Biochemist: What surface does this minibinder cover on its target, a bacterial polymerase nucleotidyl transferase domain-containing protein?

The target: MKSEELNVFRKLLAPIFRQKNVIKVVLFGSASRGSLTKKSDLDLMIIKETPKRFFDRYEEFDEIHALIKNRAIDILIYTPEELKNMSHRPFIKRILKEGKSIYEH

The starting binder: SFEEKVKEILKRLEELLKKVKNNPDLYEDVLYWYVFIKFIEEYPKDHQIMFLRIAERLIEWVEEKVKELEKKQ

Backbone model:
Amino acid sequence: MKSEELNVFRKLLAPIFRQKNVIKVVLFGSASRGSLTKKSDLDLMIIKETPKRFFDRYEEFDEIHALIKNRAIDILIYTPEELKNMSHRPFIKRILKEGKSIYEH
Amino acid sequence: SFEEKVKEILKRLEELLKKVKNNPDLYEDVLYWYVFIKFIEEYPKDHQIMFLRIAERLIEWVEEKVKELEKKQ
């Protein structure tokens, strides 16, 4: 993804993340590496404090899908504690190593 | 179909669990996603589809890592 397009997404999504008290968002996958077509999926890891069960977290972020209609958007939502406890897992290490921060509180 | 894709993903995850049982970190990754996809029907369908795509990315990456580990043997 080109830096100009990334900045458009940052500006578009930041109000949503701020309103929902998101701590950090990491873009991962093909879009983070810049090796994709213009229509490639956006893979987002959202870091947020929440008492909700893992599966119950996603509905509040549905407005992101309504806002960005020209791409599939895939979301993983973890708490800081969960992310710390999973930091040894190779898939999580890959996301954190190769990902691009697109939002920080 | 969506249901056929879920069954395909679950079969691939089951096969990977056998291949990575001696690698605790990879096993934990694969097991987490296996359980996650097994209960996927409890989510609205549009959320299910994105989780399937992410599971596929993990499966492909783990398959690559397994091939790398097999070459070292």
């Amino acid at each position: 993804m080109k830096s100009e397009e990334l900045n458009v997404f940052r500006k578009l999504l930041a109000p949503i993340f701020r309103q929902k008290n998101v701590i950090k968002v990491v873009l991962f996958g093909s879009a983070s590496r810049g090796s994709l077509t213009k229509k490639s999926d956006l893979d987002l890891m959202i870091i947020k404090e929440t008492p909700k069960r893992f599966f119950d977290r996603y509905e509040e972020f549905d407005e992101i899908h309504a806002l960005i209609k020209n791409r599939a958007i895939d979301i993983l939502i973890y708490t800081p504690e969960e992310l710390k406890n999973m930091s040894h897992r190779p898939f999580i290490k890959r996301i954190l190593k190769e990902g691009k921060s697109i939002y920080e509180h | 179909s969506f249901e056929e894709k879920v069954k395909e993903i679950l079969k691939r995850l089951e096969e990977l669990l056998k291949k990575v049982k001696n690698n605790p970190d990879l096993y934990e990754d694969v097991l987490y996603w296996y359980v996650f996809i097994k209960f996927i029907e409890e989510y609205p369908k549009d959320h299910q589809i994105m989780f399937l795509r992410i599971a596929e990315r993990l499966i492909e990456w783990v398959e690559e890592k397994v091939k790398e580990l097999e070459k070292k043997q």

Structural biologist: Its second and third helices cover an acidic patch (target D41, D43 and D74), a largely nonpolar stretch (F54, F55, Y58, I75 and L76), and the segment from H88 to R94. All structures and binding effects here are computed, not measured.

Biochemist: The first candidate is R57->K, in the binder's third helix. Would you call it a stronger or weaker binder?

Structural biologist: Stronger, by prediction. Lysine keeps arginine's salt bridges to target D41, D43 and D74 and now also rests against D41, while binder R53 gains contact with target A72. The smaller charged tip may fit this acidic patch better. This becomes the incumbent.

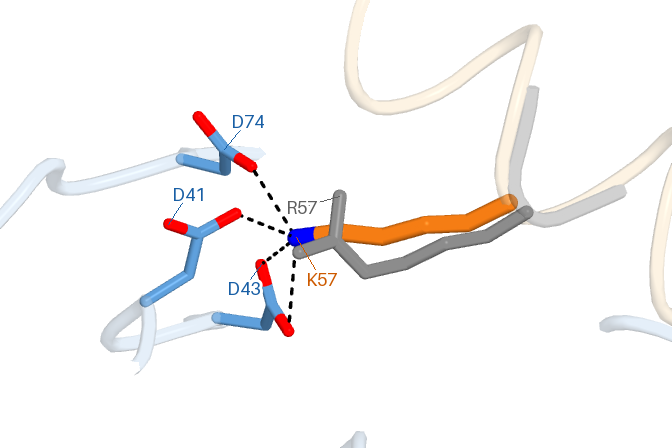
R57->K beside target D41, D43 and D74, with the old side chain gray, the new one orange and target residues blue. Dashes in these pictures mark polar contacts in a single prediction; the description keeps to bonds found in a majority of the models.

Biochemist: Which better describes F51->H, in the same helix: stronger than the incumbent, or weaker?

Structural biologist: Weaker, as modelled. Phenylalanine lies against target F54 and Y58, whereas histidine reaches only Y58. A smaller, more polar ring probably suits this aromatic surface less well, so F51 stays.

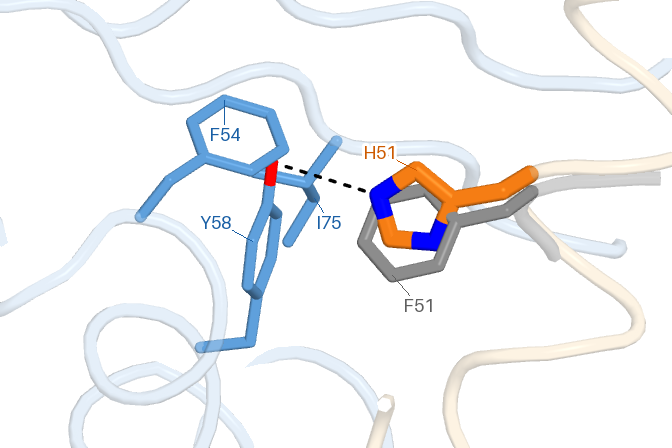
F51->H with target F54, Y58 and I75.

Biochemist: Does E28->A, in the second helix, strengthen, weaken or preserve binding?

Structural biologist: It is predicted to weaken it. The glutamate nestles against target H88 and R89, with a hydrogen bond to the histidine and a salt bridge to the arginine. Alanine can form neither, though this candidate's placement is too uncertain to describe its contacts.

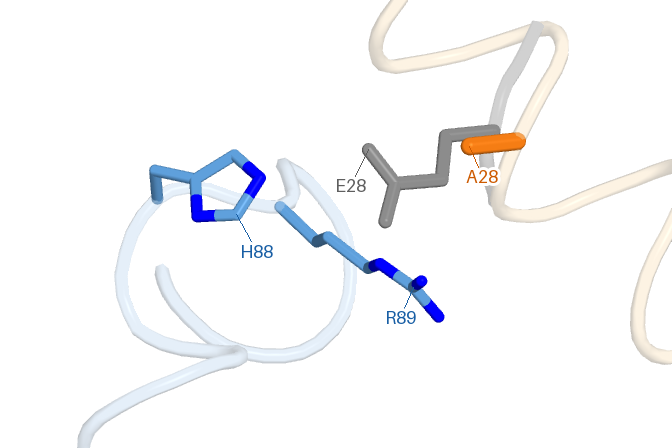
E28->A with target H88 and R89.

Biochemist: Does E28->G bind less or more avidly than the incumbent?

Structural biologist: Less avidly, by computation, and again without a reliable placement. Glycine offers H88 and R89 no side chain and tends to destabilize helices. E28 stays.

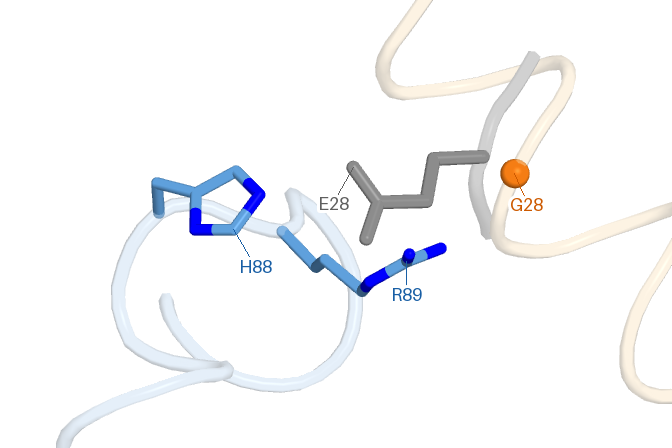
E28->G with target H88 and R89.

Biochemist: Tighter or looser after R53->Y + K57->R, both in the third helix?

Structural biologist: Far looser, the prediction says. In the incumbent, R53 touches target A72 and pairs with D74, while K57 engages the whole acidic patch. The candidate cannot be positioned with confidence. Tyrosine removes a positive charge, which plausibly hurts, but the pair also undoes the earlier lysine gain, so the blame cannot be apportioned. Neither mutation is kept.

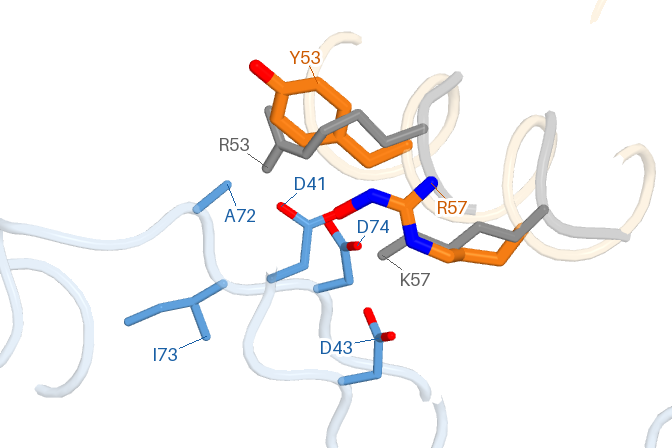
R53->Y + K57->R with target D41, D43, A72, I73 and D74.

Biochemist: With Y32->S + W61->F, in the second and third helices respectively, is the result stronger or weaker?

Structural biologist: Far stronger, as predicted. Tyrosine leans on target R89, whereas serine hydrogen-bonds to it. Phenylalanine keeps tryptophan's contacts with target P90, F91 and R94. Smaller side chains may let the binder settle better, even though its K65 now approaches the like-charged R94. Neither mutation can be credited alone, and both enter the incumbent.

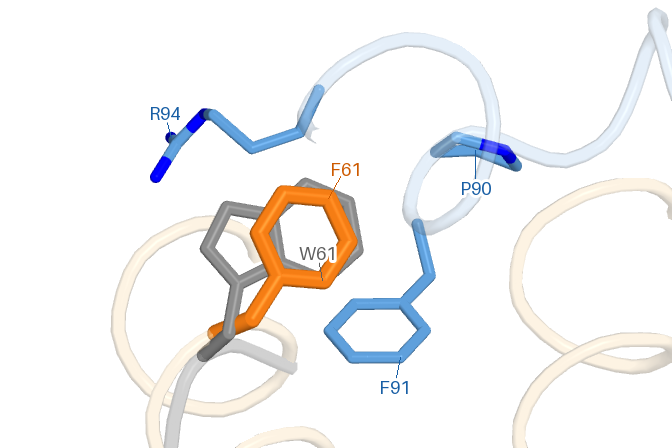
W61->F with target P90, F91 and R94.

Biochemist: On this background, which describes E28->A, stronger or weaker?

Structural biologist: Weaker, in the model. Alanine still touches target R89, but the salt bridge and the contacts with H88 are gone. That suggests the glutamate's polar interactions matter here too.

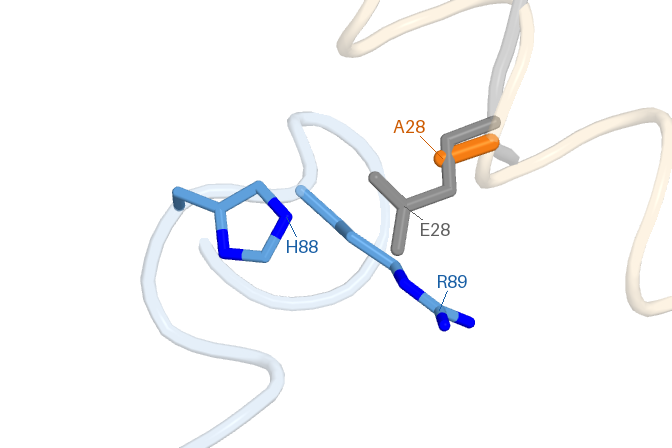
E28->A beside target H88 and R89.

Biochemist: And your estimate for E28->G on the same incumbent?

Structural biologist: It weakens binding greatly, by this estimate. Glycine only grazes R89 and leaves H88 unengaged. Losing even alanine's modest contact, along with its support for the helix, could explain the larger drop.

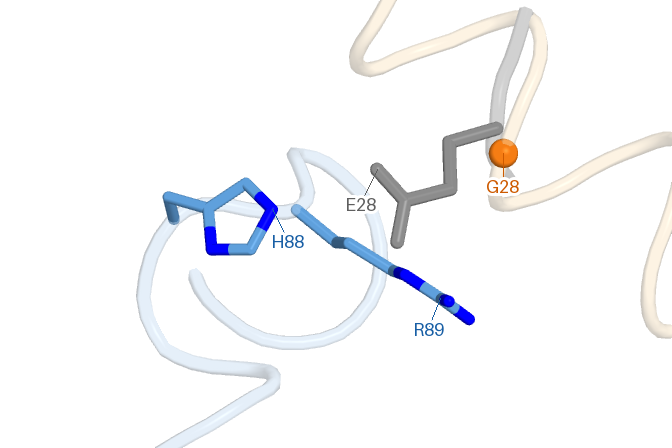
E28->G beside target H88 and R89.

Biochemist: Does L58->R, in the third helix, bind less or more avidly?

Structural biologist: Much less avidly, by prediction. Both side chains touch target F91, but binder D29 loses its contact with F91 and its hydrogen bond to that residue's backbone, and E28 no longer rests against H88. D29 gains a salt bridge to target R89, and binder H47 reaches target E59, evidently without compensating. I infer that a long, charged side chain disturbs the fit around F91. Leucine stays.

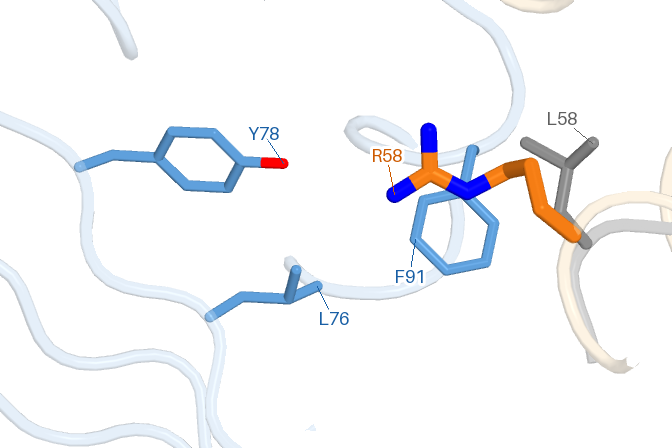
L58->R with target L76, Y78 and F91.

Biochemist: Tighter or looser after E28->F?

Structural biologist: Much looser, as computed. The ring hardly meets target R89 and replaces none of glutamate's bonds, and neighbouring binder D29 loses contact with target F91. Bulk seems no substitute for the carboxylate.

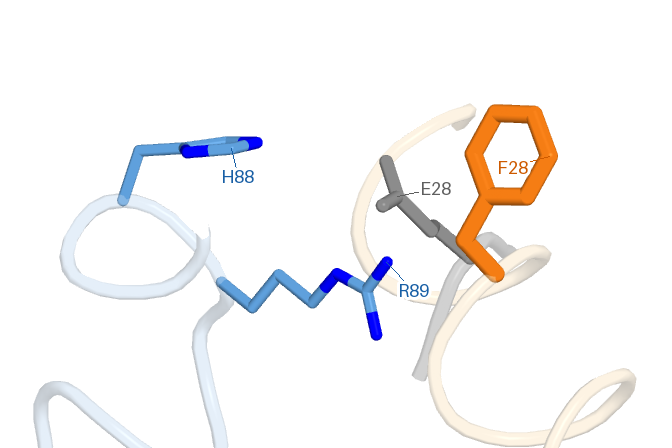
E28->F with target H88 and R89.

Biochemist: Would E28->L make a stronger or weaker binder?

Structural biologist: A far weaker one, the model predicts. Leucine lies against target R89 but cannot pair with its charge or hydrogen-bond to H88. Binder S32 also loses its hydrogen bond to R89, so glutamate may help hold that arginine in place. The incumbent keeps E28.

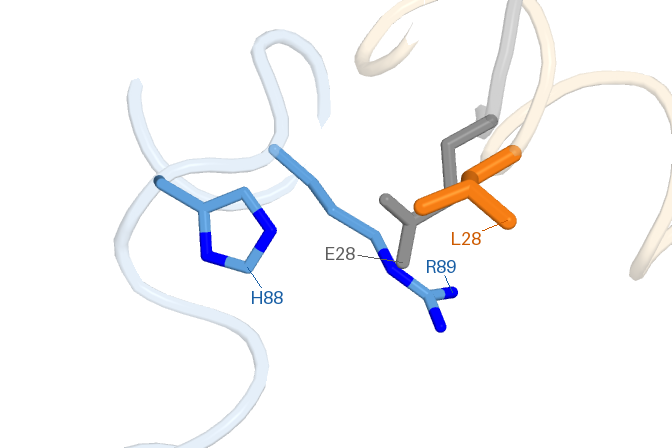
E28->L with target H88 and R89.

Biochemist: Which better describes I54->V, in the third helix, stronger or weaker?

Structural biologist: Weaker, by prediction. Both residues touch target D74 and L76, so the contacts do not explain it. Valine, one carbon smaller, may fill the space less snugly. Isoleucine stays.

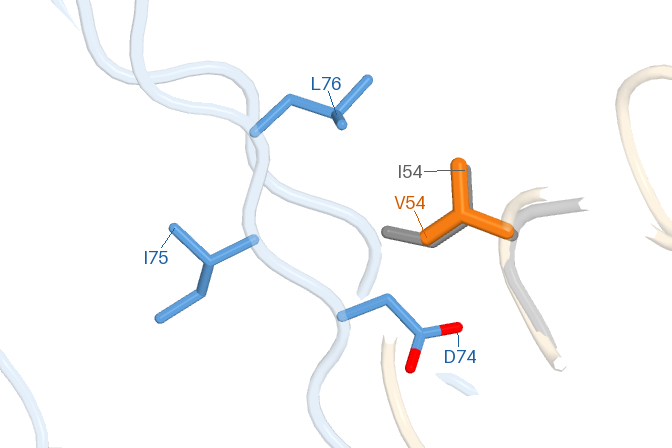
I54->V with target D74, I75 and L76.

Biochemist: Does H47->S + M50->W, also in that helix, strengthen, weaken or preserve binding?

Structural biologist: It weakens it, by this estimate. Serine keeps histidine's contact with target Y58 but not its hydrogen bond to D62. Tryptophan retains methionine's partners, Y58, D74 and I75, and adds H65. Elsewhere, binder E42, F51 and I54 gain contact with target F55, L76 and F91 respectively, while binder F36 loses F55 and R53 loses A72. The large ring may shift the fit, but the mutations cannot be judged separately. Both are dropped.

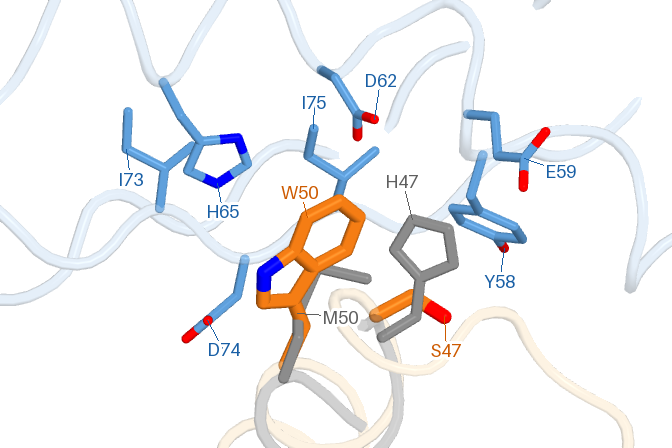
H47->S + M50->W with target Y58, E59, D62, H65, I73, D74 and I75.

Biochemist: Does F36->I, in the second helix, bind less or more avidly?

Structural biologist: More avidly, as modelled. Isoleucine meets target F54 and F55 just as phenylalanine does, so the contacts give no clear reason. Perhaps a compact hydrophobic side chain fits between the rings more comfortably. It joins the incumbent.

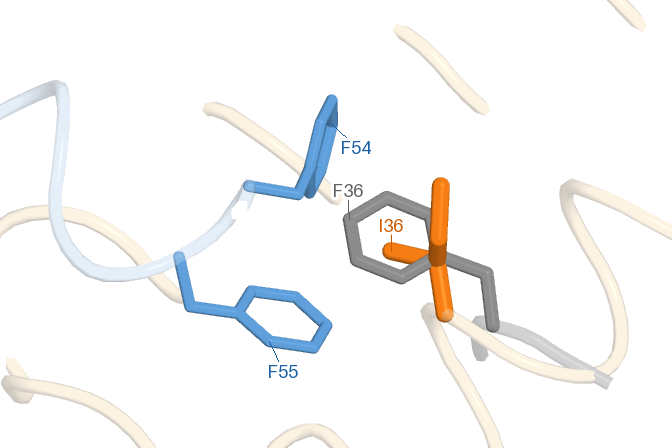
F36->I with target F54 and F55.

Biochemist: Tighter or looser after D25->R + I36->K, both in the second helix?

Structural biologist: Far looser by prediction, with no trustworthy placement. In the incumbent, D25 sits against target H88 and P90, and I36 against F54 and F55. Arginine could bring positive charge near target R89, and lysine would put a charge on a nonpolar surface. Either might be responsible, and neither is kept.

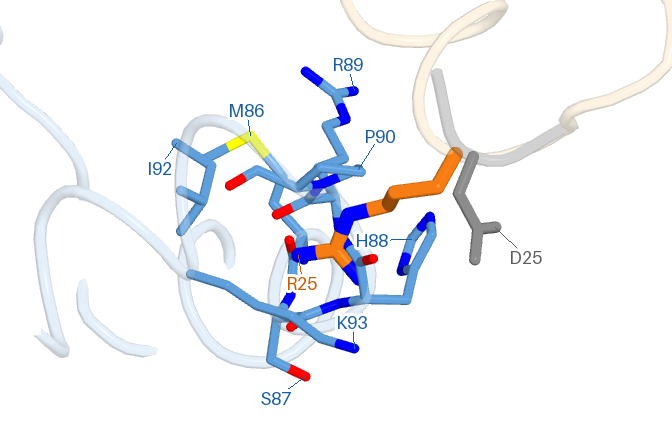
D25->R, with the candidate laid onto the earlier design's pose, near target H88, R89 and P90.

Biochemist: Would you call S32->D + H47->N, in the second and third helices, stronger or weaker?

Structural biologist: Neither; predicted binding is comparable. Aspartate exchanges serine's hydrogen bond to target R89 for a salt bridge and close contact. Asparagine only brushes target Y58 and D62, giving up histidine's hydrogen bond, and binder I36 loses target F55. Gains and losses may cancel, or each may matter little. The incumbent stands.

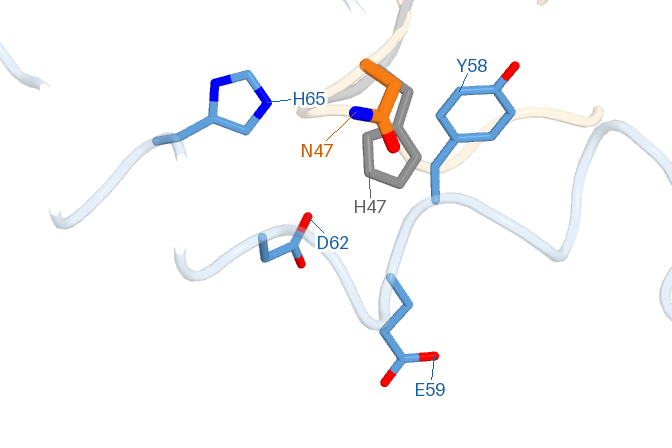
H47->N with target Y58, E59, D62 and H65.

Biochemist: Which design comes out best overall?

Structural biologist: The one carrying Y32->S + F36->I + R57->K + W61->F. It is predicted to bind far better than the start, with a confidently modelled interface.

Its sequence: SFEEKVKEILKRLEELLKKVKNNPDLYEDVLSWYVIIKFIEEYPKDHQIMFLRIAEKLIEFVEEKVKELEKKQ

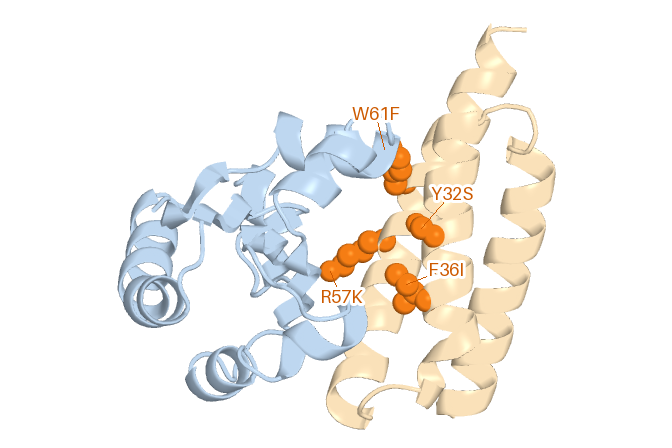
The final complex, with the target pale blue, the binder pale orange and side chains that differ from the start as orange spheres.

Biochemist: So what does this target want from a binder?

Structural biologist: The predictions favor matched charges flanking snug nonpolar contacts. At target H88 and R89, they favor glutamate at binder position 28, where alanine, glycine, leucine and phenylalanine all fare worse. A small polar residue at 32 appears compatible with R89, though it is only tested in pairs. The acidic patch favors positive charge, with lysine preferred to arginine at 57 and binder R53 alongside.

For the nonpolar contacts, they favor binder I36 against target F54 and F55, F51 against F54 and Y58, I54 against L76, and L58 against F91. Binder F61 also covers P90 and F91, sharing its credit with S32, and binder D29 hydrogen-bonds to the F91 backbone, though it is never varied.

They disfavor removing the carboxylate at 28, putting arginine at 58, making 51 a histidine or trimming 54 to valine. More tentatively, since the evidence comes from pairs, avoid positive charge at 25 or 36, tryptophan at 50, and losing the charge at 53.